Mutations in a minibinder designed against Immunity protein 10

The target was Immunity protein 10 from Streptomyces, possibly a single domain of it: MELIIHEINQDEEYKTYTLALFTSWGDDVKGFEFQRSLRGPDDRRAPRPPFDSYCVVNEGHNTSFGGVTNVASQDGVLKIEFSEKAQEELGLPTSDVSLVLNLSSDDIEKVKAGLAHVFSYGPDGALPRIIGLSVDN

Starting binder: VKRELEELFEDLKELDDRFIEYVLEKEDSDDDDAYVLRVVVDLDPDEDLEKIEEKIEELLDKNGFEVDDSALAISNRGGKIYFIFQALVKKK

This is the structural model for those sequences.
């Protein structure tokens, strides 16, 4: 499955960091929102299992917690591998998704930094294997 | 347990236009009749998110369901905010 990404957005509303990657705006937009909690461990509302990891949301408002197994970024293409369970939860035709980042160099660096931030949140077993998200150049 | 939850959230959708959709998935646990509930809410930008969470939790509690854990996801596309409440739910 391949999407061409034309739009990004970042926000920190409702004590949640969200990085959104979308094909376009309008009624037929496709894409993903990668989220993590900003709540501290002492917060009464802090996430607990099975929700104590990053979350992926798609255009249909489907969600998956801790469902990314691998993330690779190379030459402006972001490859994401989902677990079989996450594939079902998100309604994906395959477990492999390629996001072609048709974005400026600055926006690509924001995507890399945001994904690194999101995919650092969770128990070790929920965190994906990561290649190419270094923003320290 | 599934039918009871379906009736509850079908009724909620009829009474409150903010509740767009719900999904129930059987939890893969042999011990309990537990479900993962997902509720999609069309959130007005000036509404208090914690009040929405409390409303859903209170509705479940009043109808004899236990919420073990819950999580919030938010979708904000083109300025339209959707609140996605996800919870583990079982009959008390």
């Amino acid at each position: 499955m391949e999407l061409i990404i034309h739009e990004i957005n970042q926000d920190e509303e409702y004590k949640t960091y969200t990085l959104a990657l979308f094909t376009s705006w309008g009624d037929d937009v496709k894409g993903f929102e990668f989220q993590r909690s900003l709540r501290g461990p002492d917060d009464r509302r802090a996430p607990r299992p099975p929700f104590d990891s990053y979350c992926v949301v798609n255009e249909g408002h489907n969600t998956s917690f801790g469902g990314v197994t691998n993330v690779a970024s190379q030459d402006g293409v972001l490859k994401i591998e989902f677990s079989e369970k996450a594939q079902e939860e998100l309604g994906l035709p395959t477990s492999d998704v390629s996001l072609v980042l048709n974005l400026s160099s600055d926006d690509i660096e924001k995507v890399k930094a945001g994904l690194a931030h999101v995919f650092s949140y969770g128990p070790d077993g929920a965190l994906p294997r990561i290649i190419g998200l270094s923003v320290d150049n | 347990v599934k039918r009871e939850l379906e009736e509850l959230f079908e009724d909620l959708k009829e009474l409150d236009d903010r509740f767009i959709e719900y999904v129930l998935e059987k939890e893969d646990s042999d011990d309990d009749d537990a479900y993962v509930l997902r509720v999609v809410v069309d959130l007005d930008p000036d509404e208090d998110l914690e009040k929405i969470e409390e409303k859903i939790e209170e509705l479940l509690d009043k109808n004899g369901f236990e919420v073990d854990d819950s999580a919030l996801a938010i979708s904000n596309r083109g300025g339209k905010i959707y609140f996605i409440f996800q919870a583990l739910v079982k009959k008390k």

All structures and binding outcomes described here were computed, not measured.

Step 1. The binder mutations I74Q and A87D gave a poorer predicted binder than the starting design. I74, in strand 3, had rested against target Y14 and T16, with its backbone hydrogen-bonded to Q35; A87, in strand 4, had only grazed target F51. The variant could not be placed reliably. Both mutations made nonpolar sites polar, and either could have been responsible.

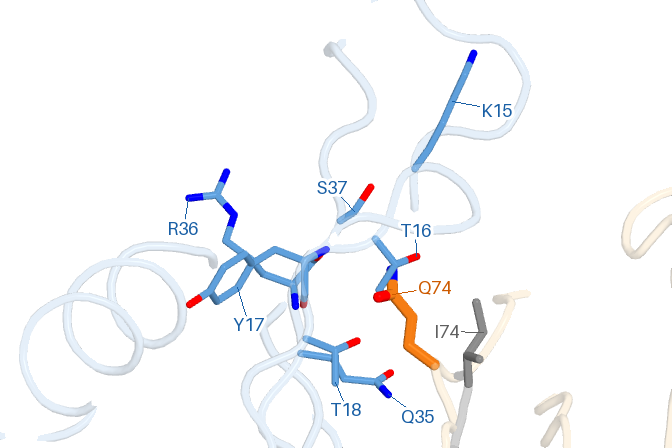
I74Q overlaid on the earlier pose near target T16 and Q35, with the old side chain gray, the new one orange and target residues blue. Dashes in these pictures mark polar contacts in a single prediction; only those that persist from model to model count as bonds in the text.

Step 2. L43T with R77Q left the prediction essentially unchanged. Binder position 43, in strand 2, made no consistent target contact either way. Q77 kept the arginine's packing and hydrogen bond at target E59 and also reached H61, while binder S75 lost its hydrogen bond to target E33. The starting design remained the running best.

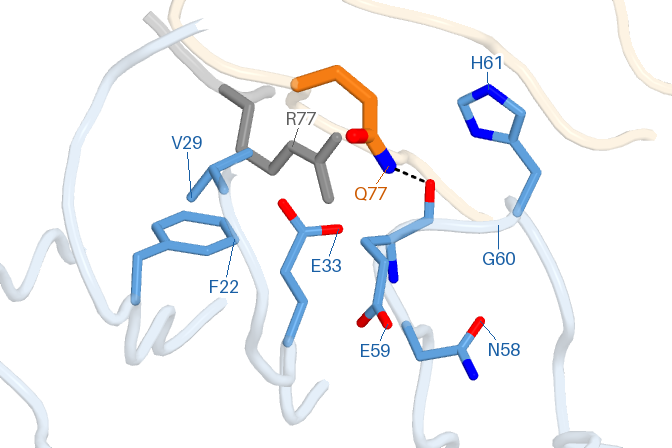
R77Q near target E33, E59 and H61.

Step 3. L43F and A73Y came out behind in the prediction, which yielded no dependable pose. Binder A73, in strand 3, had lightly brushed target Q35, C55, V57 and T63. Tyrosine may have been too large for that space, although the phenylalanine's effect could not be separated.

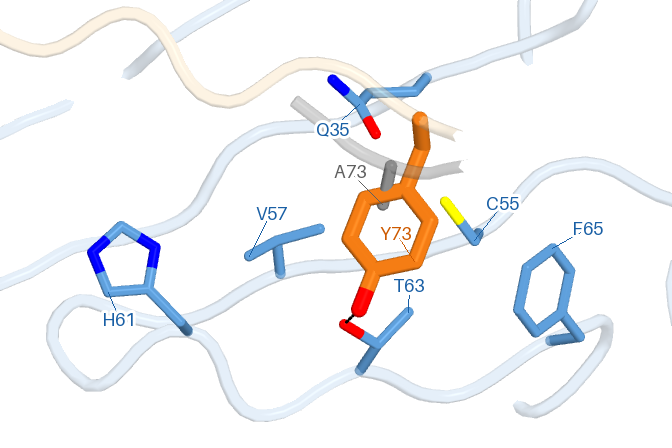
A73Y among target Q35, C55, V57 and T63.

Step 4. With E54D and I84Y, the design was level with the running best. Binder D54, in helix 2, preserved the salt bridge to target R45. Y84, in strand 4, kept the isoleucine's contacts with target H61 and T63, reached V57 and hydrogen-bonded to H61. Binder R77 gained bonds to target E33 and the N58 backbone. These additions brought no net benefit, and neither mutation was kept.

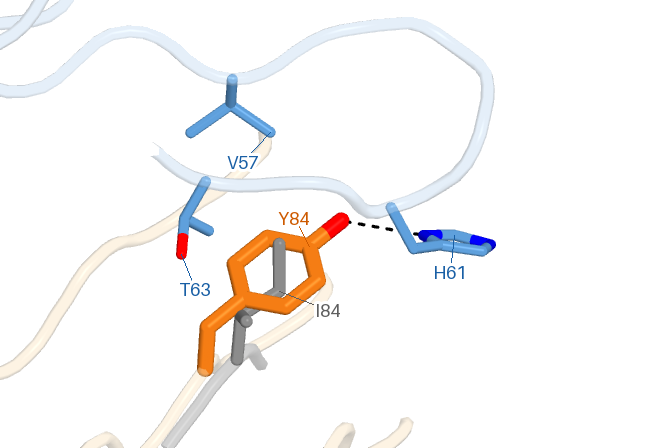
I84Y beside target V57, H61 and T63.

Step 5. S75Y and R77N made little difference to predicted binding and were not retained. In strand 3, Y75 traded the serine's hydrogen bond to target E33 for packing across E33, V57, N58, E59 and H61. The shorter N77 no longer reached target E59, so gains and losses may have cancelled.

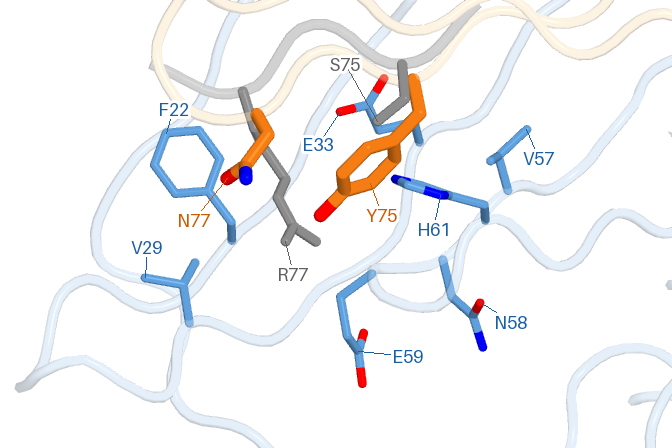
S75Y and R77N near target E33, V57, N58, E59 and H61.

Step 6. R38L combined with E53D produced a poorer predicted binder, with an uncertain placement. Binder R38, in strand 2, had lain against target T63, and E53, in helix 2, had formed a salt bridge with target R45. Leucine removed a charged hydrogen-bond donor and aspartate shortened the acid's reach; either might have mattered.

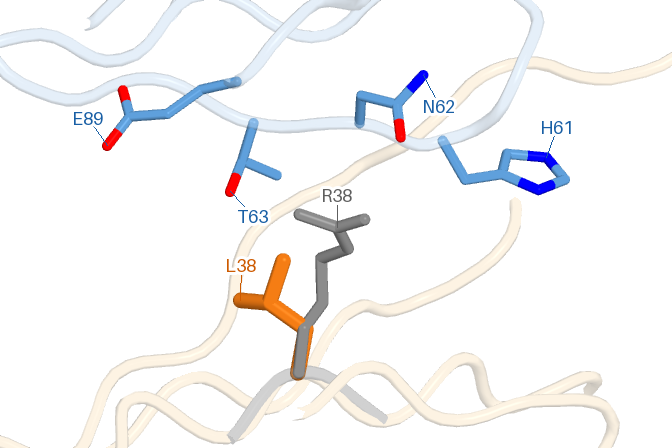
R38L overlaid on the earlier pose near target H61, N62 and T63.

Step 7. The pair A73E and I74Y fell behind in the prediction, and no credible pose emerged. Glutamate may have brought an unpartnered charge toward target C55 and V57, while tyrosine may have crowded the space that binder I74 occupied against target Y14 and T16.

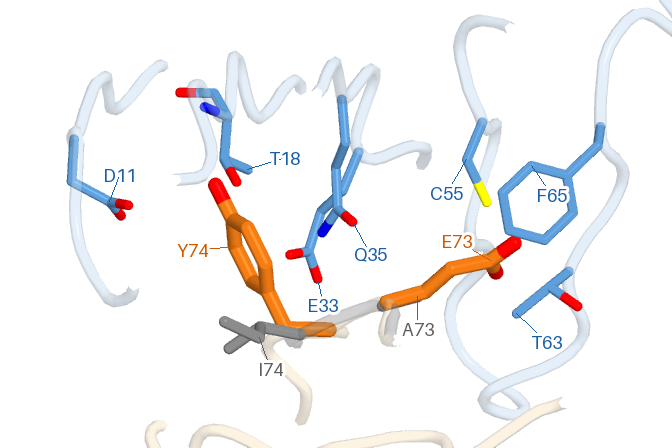
I74Y and A73E overlaid on the earlier pose near target Q35, C55, T63 and F65.

Step 8. E53M with A71E was a poorer predicted binder and could not be positioned with confidence. Methionine could not reproduce the salt bridge from binder E53 to target R45. A71, in strand 3, had sat against target F51 and F65, an aromatic surface unlikely to suit a carboxylate.

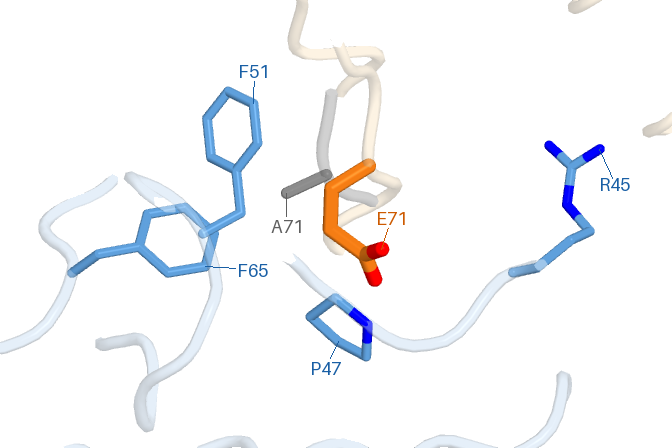
A71E near target P47, F51 and F65.

Step 9. A34K and E54D came out ahead in the prediction, and both entered the running best. Binder position 34, in strand 2, stayed clear of the target. D54 maintained the salt bridge to target R45, against which binder E53 now also packed. The contacts explained little of the gain, and E54D had brought none alongside I84Y in step 4.

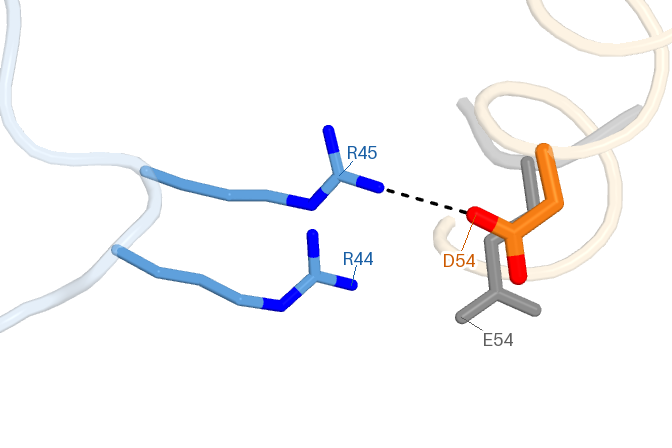
E54D beside target R44 and R45.

Step 10. E25D alone had no appreciable effect on the prediction and was not adopted. Shortening this strand 1 side chain withdrew its negative charge from the vicinity of target E89, and binder I81 gained contact with target Y14. The like-charge pairing had apparently cost little.

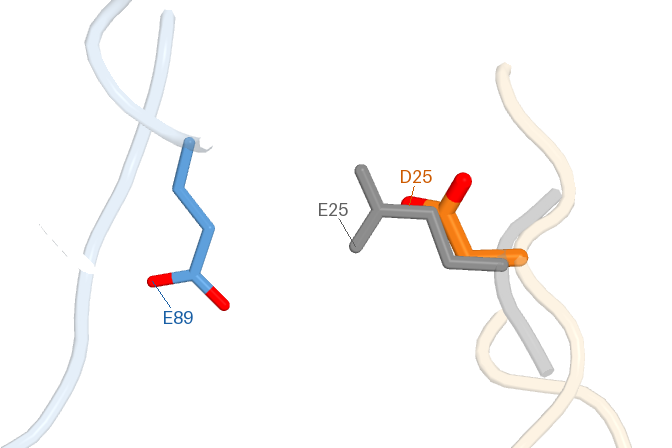
E25D with target E89.

Step 11. N76K together with Q86Y roughly matched the running best, which stayed in place. K76, in strand 3, kept the backbone hydrogen bond to target E33 and added salt bridges to D11 and E13. Y86, in strand 4, retained the glutamine's contacts with target F51, F65 and T63 and engaged T63 further. Binder R38 gained a bond to the target H61 backbone, but binder I84 lost contact with target T63, possibly offsetting these gains.

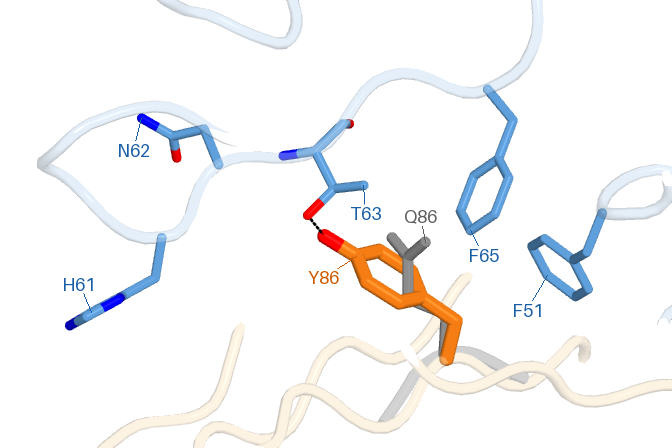
Q86Y near target F51, T63 and F65.

Step 12. E53Y and N76K gave a better predicted binder, which became the running best. K76 again paired with target D11 and E13. Y53 gave up the salt bridge to target R45 but still lay against it, as aromatic rings often do with arginine, and binder E50 formed a salt bridge there. An acid at position 53 was therefore dispensable, though neither mutation could be credited alone.

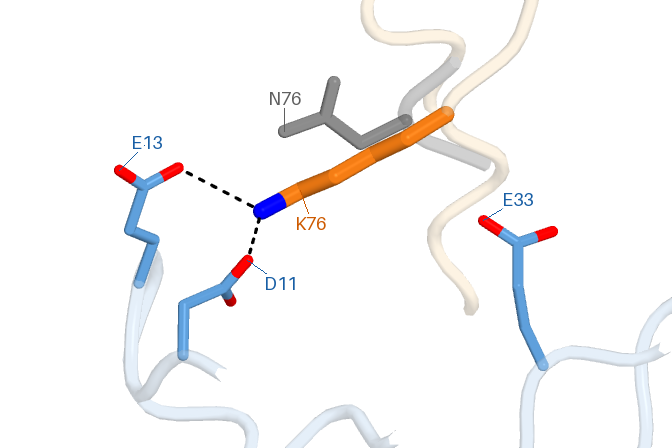
N76K near target D11, E13 and E33.

Step 13. The prediction put R38Q with L88F behind the running best. Q38 exchanged the arginine's packing against target T63 for a hydrogen bond to the H61 backbone. F88, in strand 4, touched target P50 and F51 just as leucine had. Binder I84 and Q86 also lost their interactions with target T63, suggesting that a looser hold there contributed.

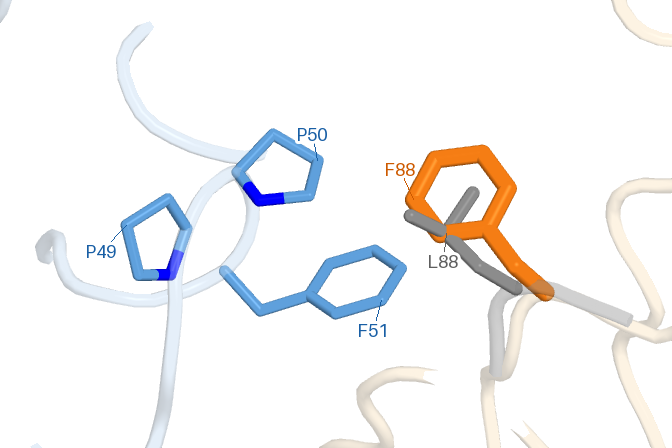
L88F beside target P49, P50 and F51.

Step 14. D69A and A73V came out ahead in the prediction and were carried forward. In strand 3, A69 kept contact with target F51 but lost the aspartate's packing and salt bridge with R48. V73 settled against target C55, T63 and F65, and binder R38 gained a bond to the target H61 backbone. Valine, which favors strands, plausibly filled space that alanine left empty, without the bulk or charge of A73Y and A73E. Its contribution was not isolated.

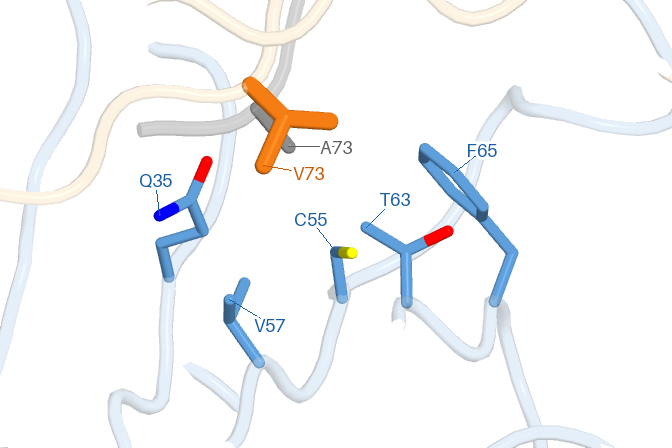
A73V among target C55, V57, T63 and F65.

Step 15. A71E, this time alone, made a poorer predicted binder. The glutamate still met target F51 and F65 and reached P47, but formed no salt bridge. Binder R38 lost its hydrogen bonds to target H61 and N62, and binder D54 its salt bridge to target R44. As step 8 had suggested, this nonpolar patch probably disfavored a charge.

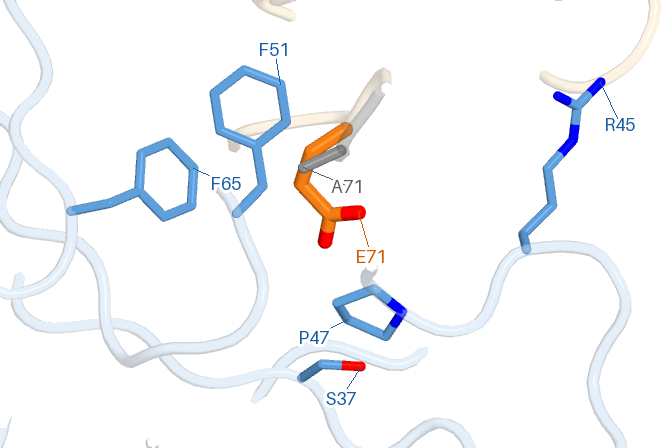
A71E near target R45, P47, F51 and F65.

Step 16. With E57I and A69L, the design dropped far behind in the prediction. I57, in helix 2, lost the glutamate's salt bridge to target R45, and L69 lay against target R48 and P49 instead of F51. Binder E50 and D54 lost their bridges to target R44, and binder V73 its contact with target T63. Lost charge, added bulk or both may have unsettled the interface.

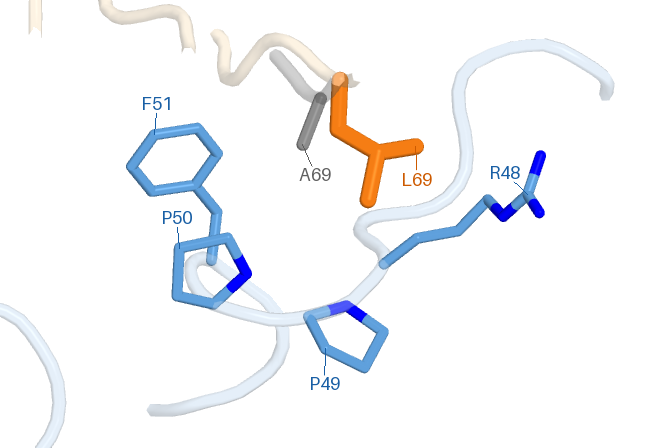
A69L near target R48, P49, P50 and F51.

Step 17. L72I alone yielded a better predicted binder and a new running best. In strand 3, leucine had only skimmed target Y14, T16, Q35 and R39, whereas isoleucine rested against R45. Binder E50, A69 and R77 gained contacts with target R45, R48 and the G31 backbone, respectively, although binder E50 and E57 lost salt bridges to target R44 and R45. The β-branched side chain may have both improved packing and steadied the strand.

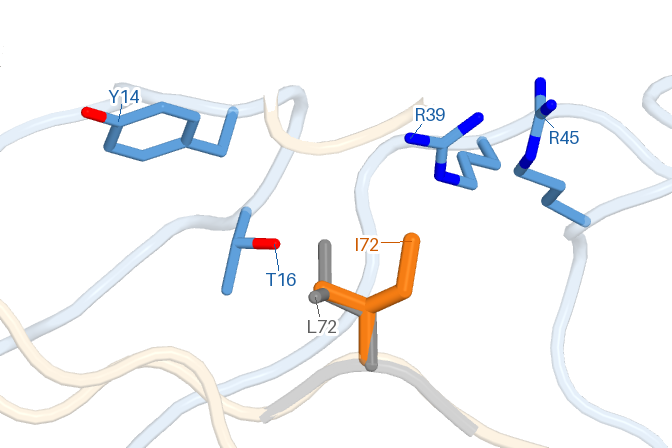
L72I near target Y14, T16, R39 and R45.

Step 18. F85V came out behind in the prediction. Neither residue at this strand 4 position consistently touched the target, and binder E57 even regained its salt bridge to target R45. The contacts did not explain the decline; the smaller side chain may have weakened the binder's own core.

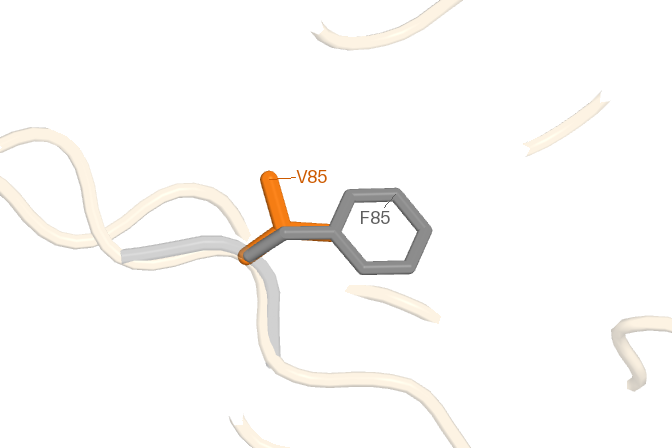
F85V, with no target residue close enough to be drawn.

Step 19. Y82L with A87D was a much poorer predicted binder. The pose shifted: L82, in strand 4, left the tyrosine's site against target H61 and only grazed T63, while D87 lay away from the target. Binder R38 and V40 lost contacts with target H61 to T63, which new contacts from binder S75, K76 and I84 evidently did not replace. A87D had also featured in the decline at step 1, but was never tested alone.

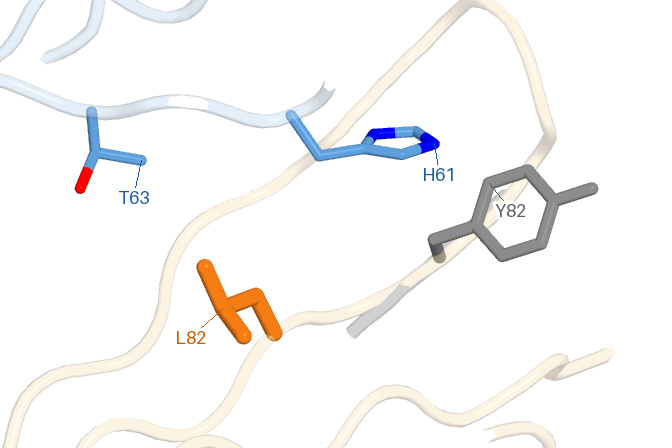
Y82L near target H61 and T63, with the old binder overlaid on the new pose.

The best design overall came from step 17 and carried A34K, E53Y, E54D, D69A, L72I, A73V and N76K. It was a far better predicted binder than the starting design, with a confidently modelled interface.

Final binder: VKRELEELFEDLKELDDRFIEYVLEKEDSDDDDKYVLRVVVDLDPDEDLEKIYDKIEELLDKNGFEVDASAIVISKRGGKIYFIFQALVKKK

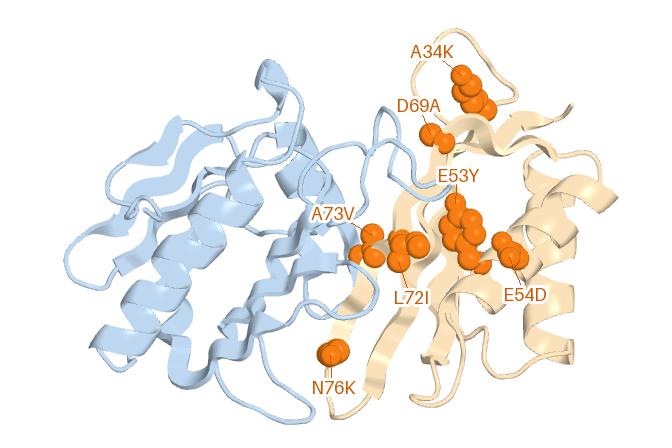
The final complex, with the target pale blue, the binder pale orange and the side chains that differ from the start shown as orange spheres.

The predictions favored a binder whose strand 3 paired with the target backbone, through binder I74 and K76 to target Q35 and E33. Compact nonpolar side chains suited this strand: A69 and A71 against target F51, I72 against R45, V73 against C55, T63 and F65, and I74 against Y14 and T16. Binder R38, V40, Y82, I84 and Q86 covered target H61 to T63 with packing and hydrogen bonds, and designs that lost much of this coverage fell behind.

Around that center, the favored design matched the target's charges. Binder K76 and R77 faced target D11, E13 and E33, while the acids E50 and D54 and the aromatic Y53 met the arginine-rich loop containing target R39, R44 and R45.

The clearest things to avoid were an acid at binder position 71 and shrinking F85 to valine. Evidence from paired mutations also argued against bulk at 69, tyrosine or glutamate at 73, aspartate at 87, and replacing R38, E57, I74 or Y82. Extra contacts alone did not reliably make a better predicted binder.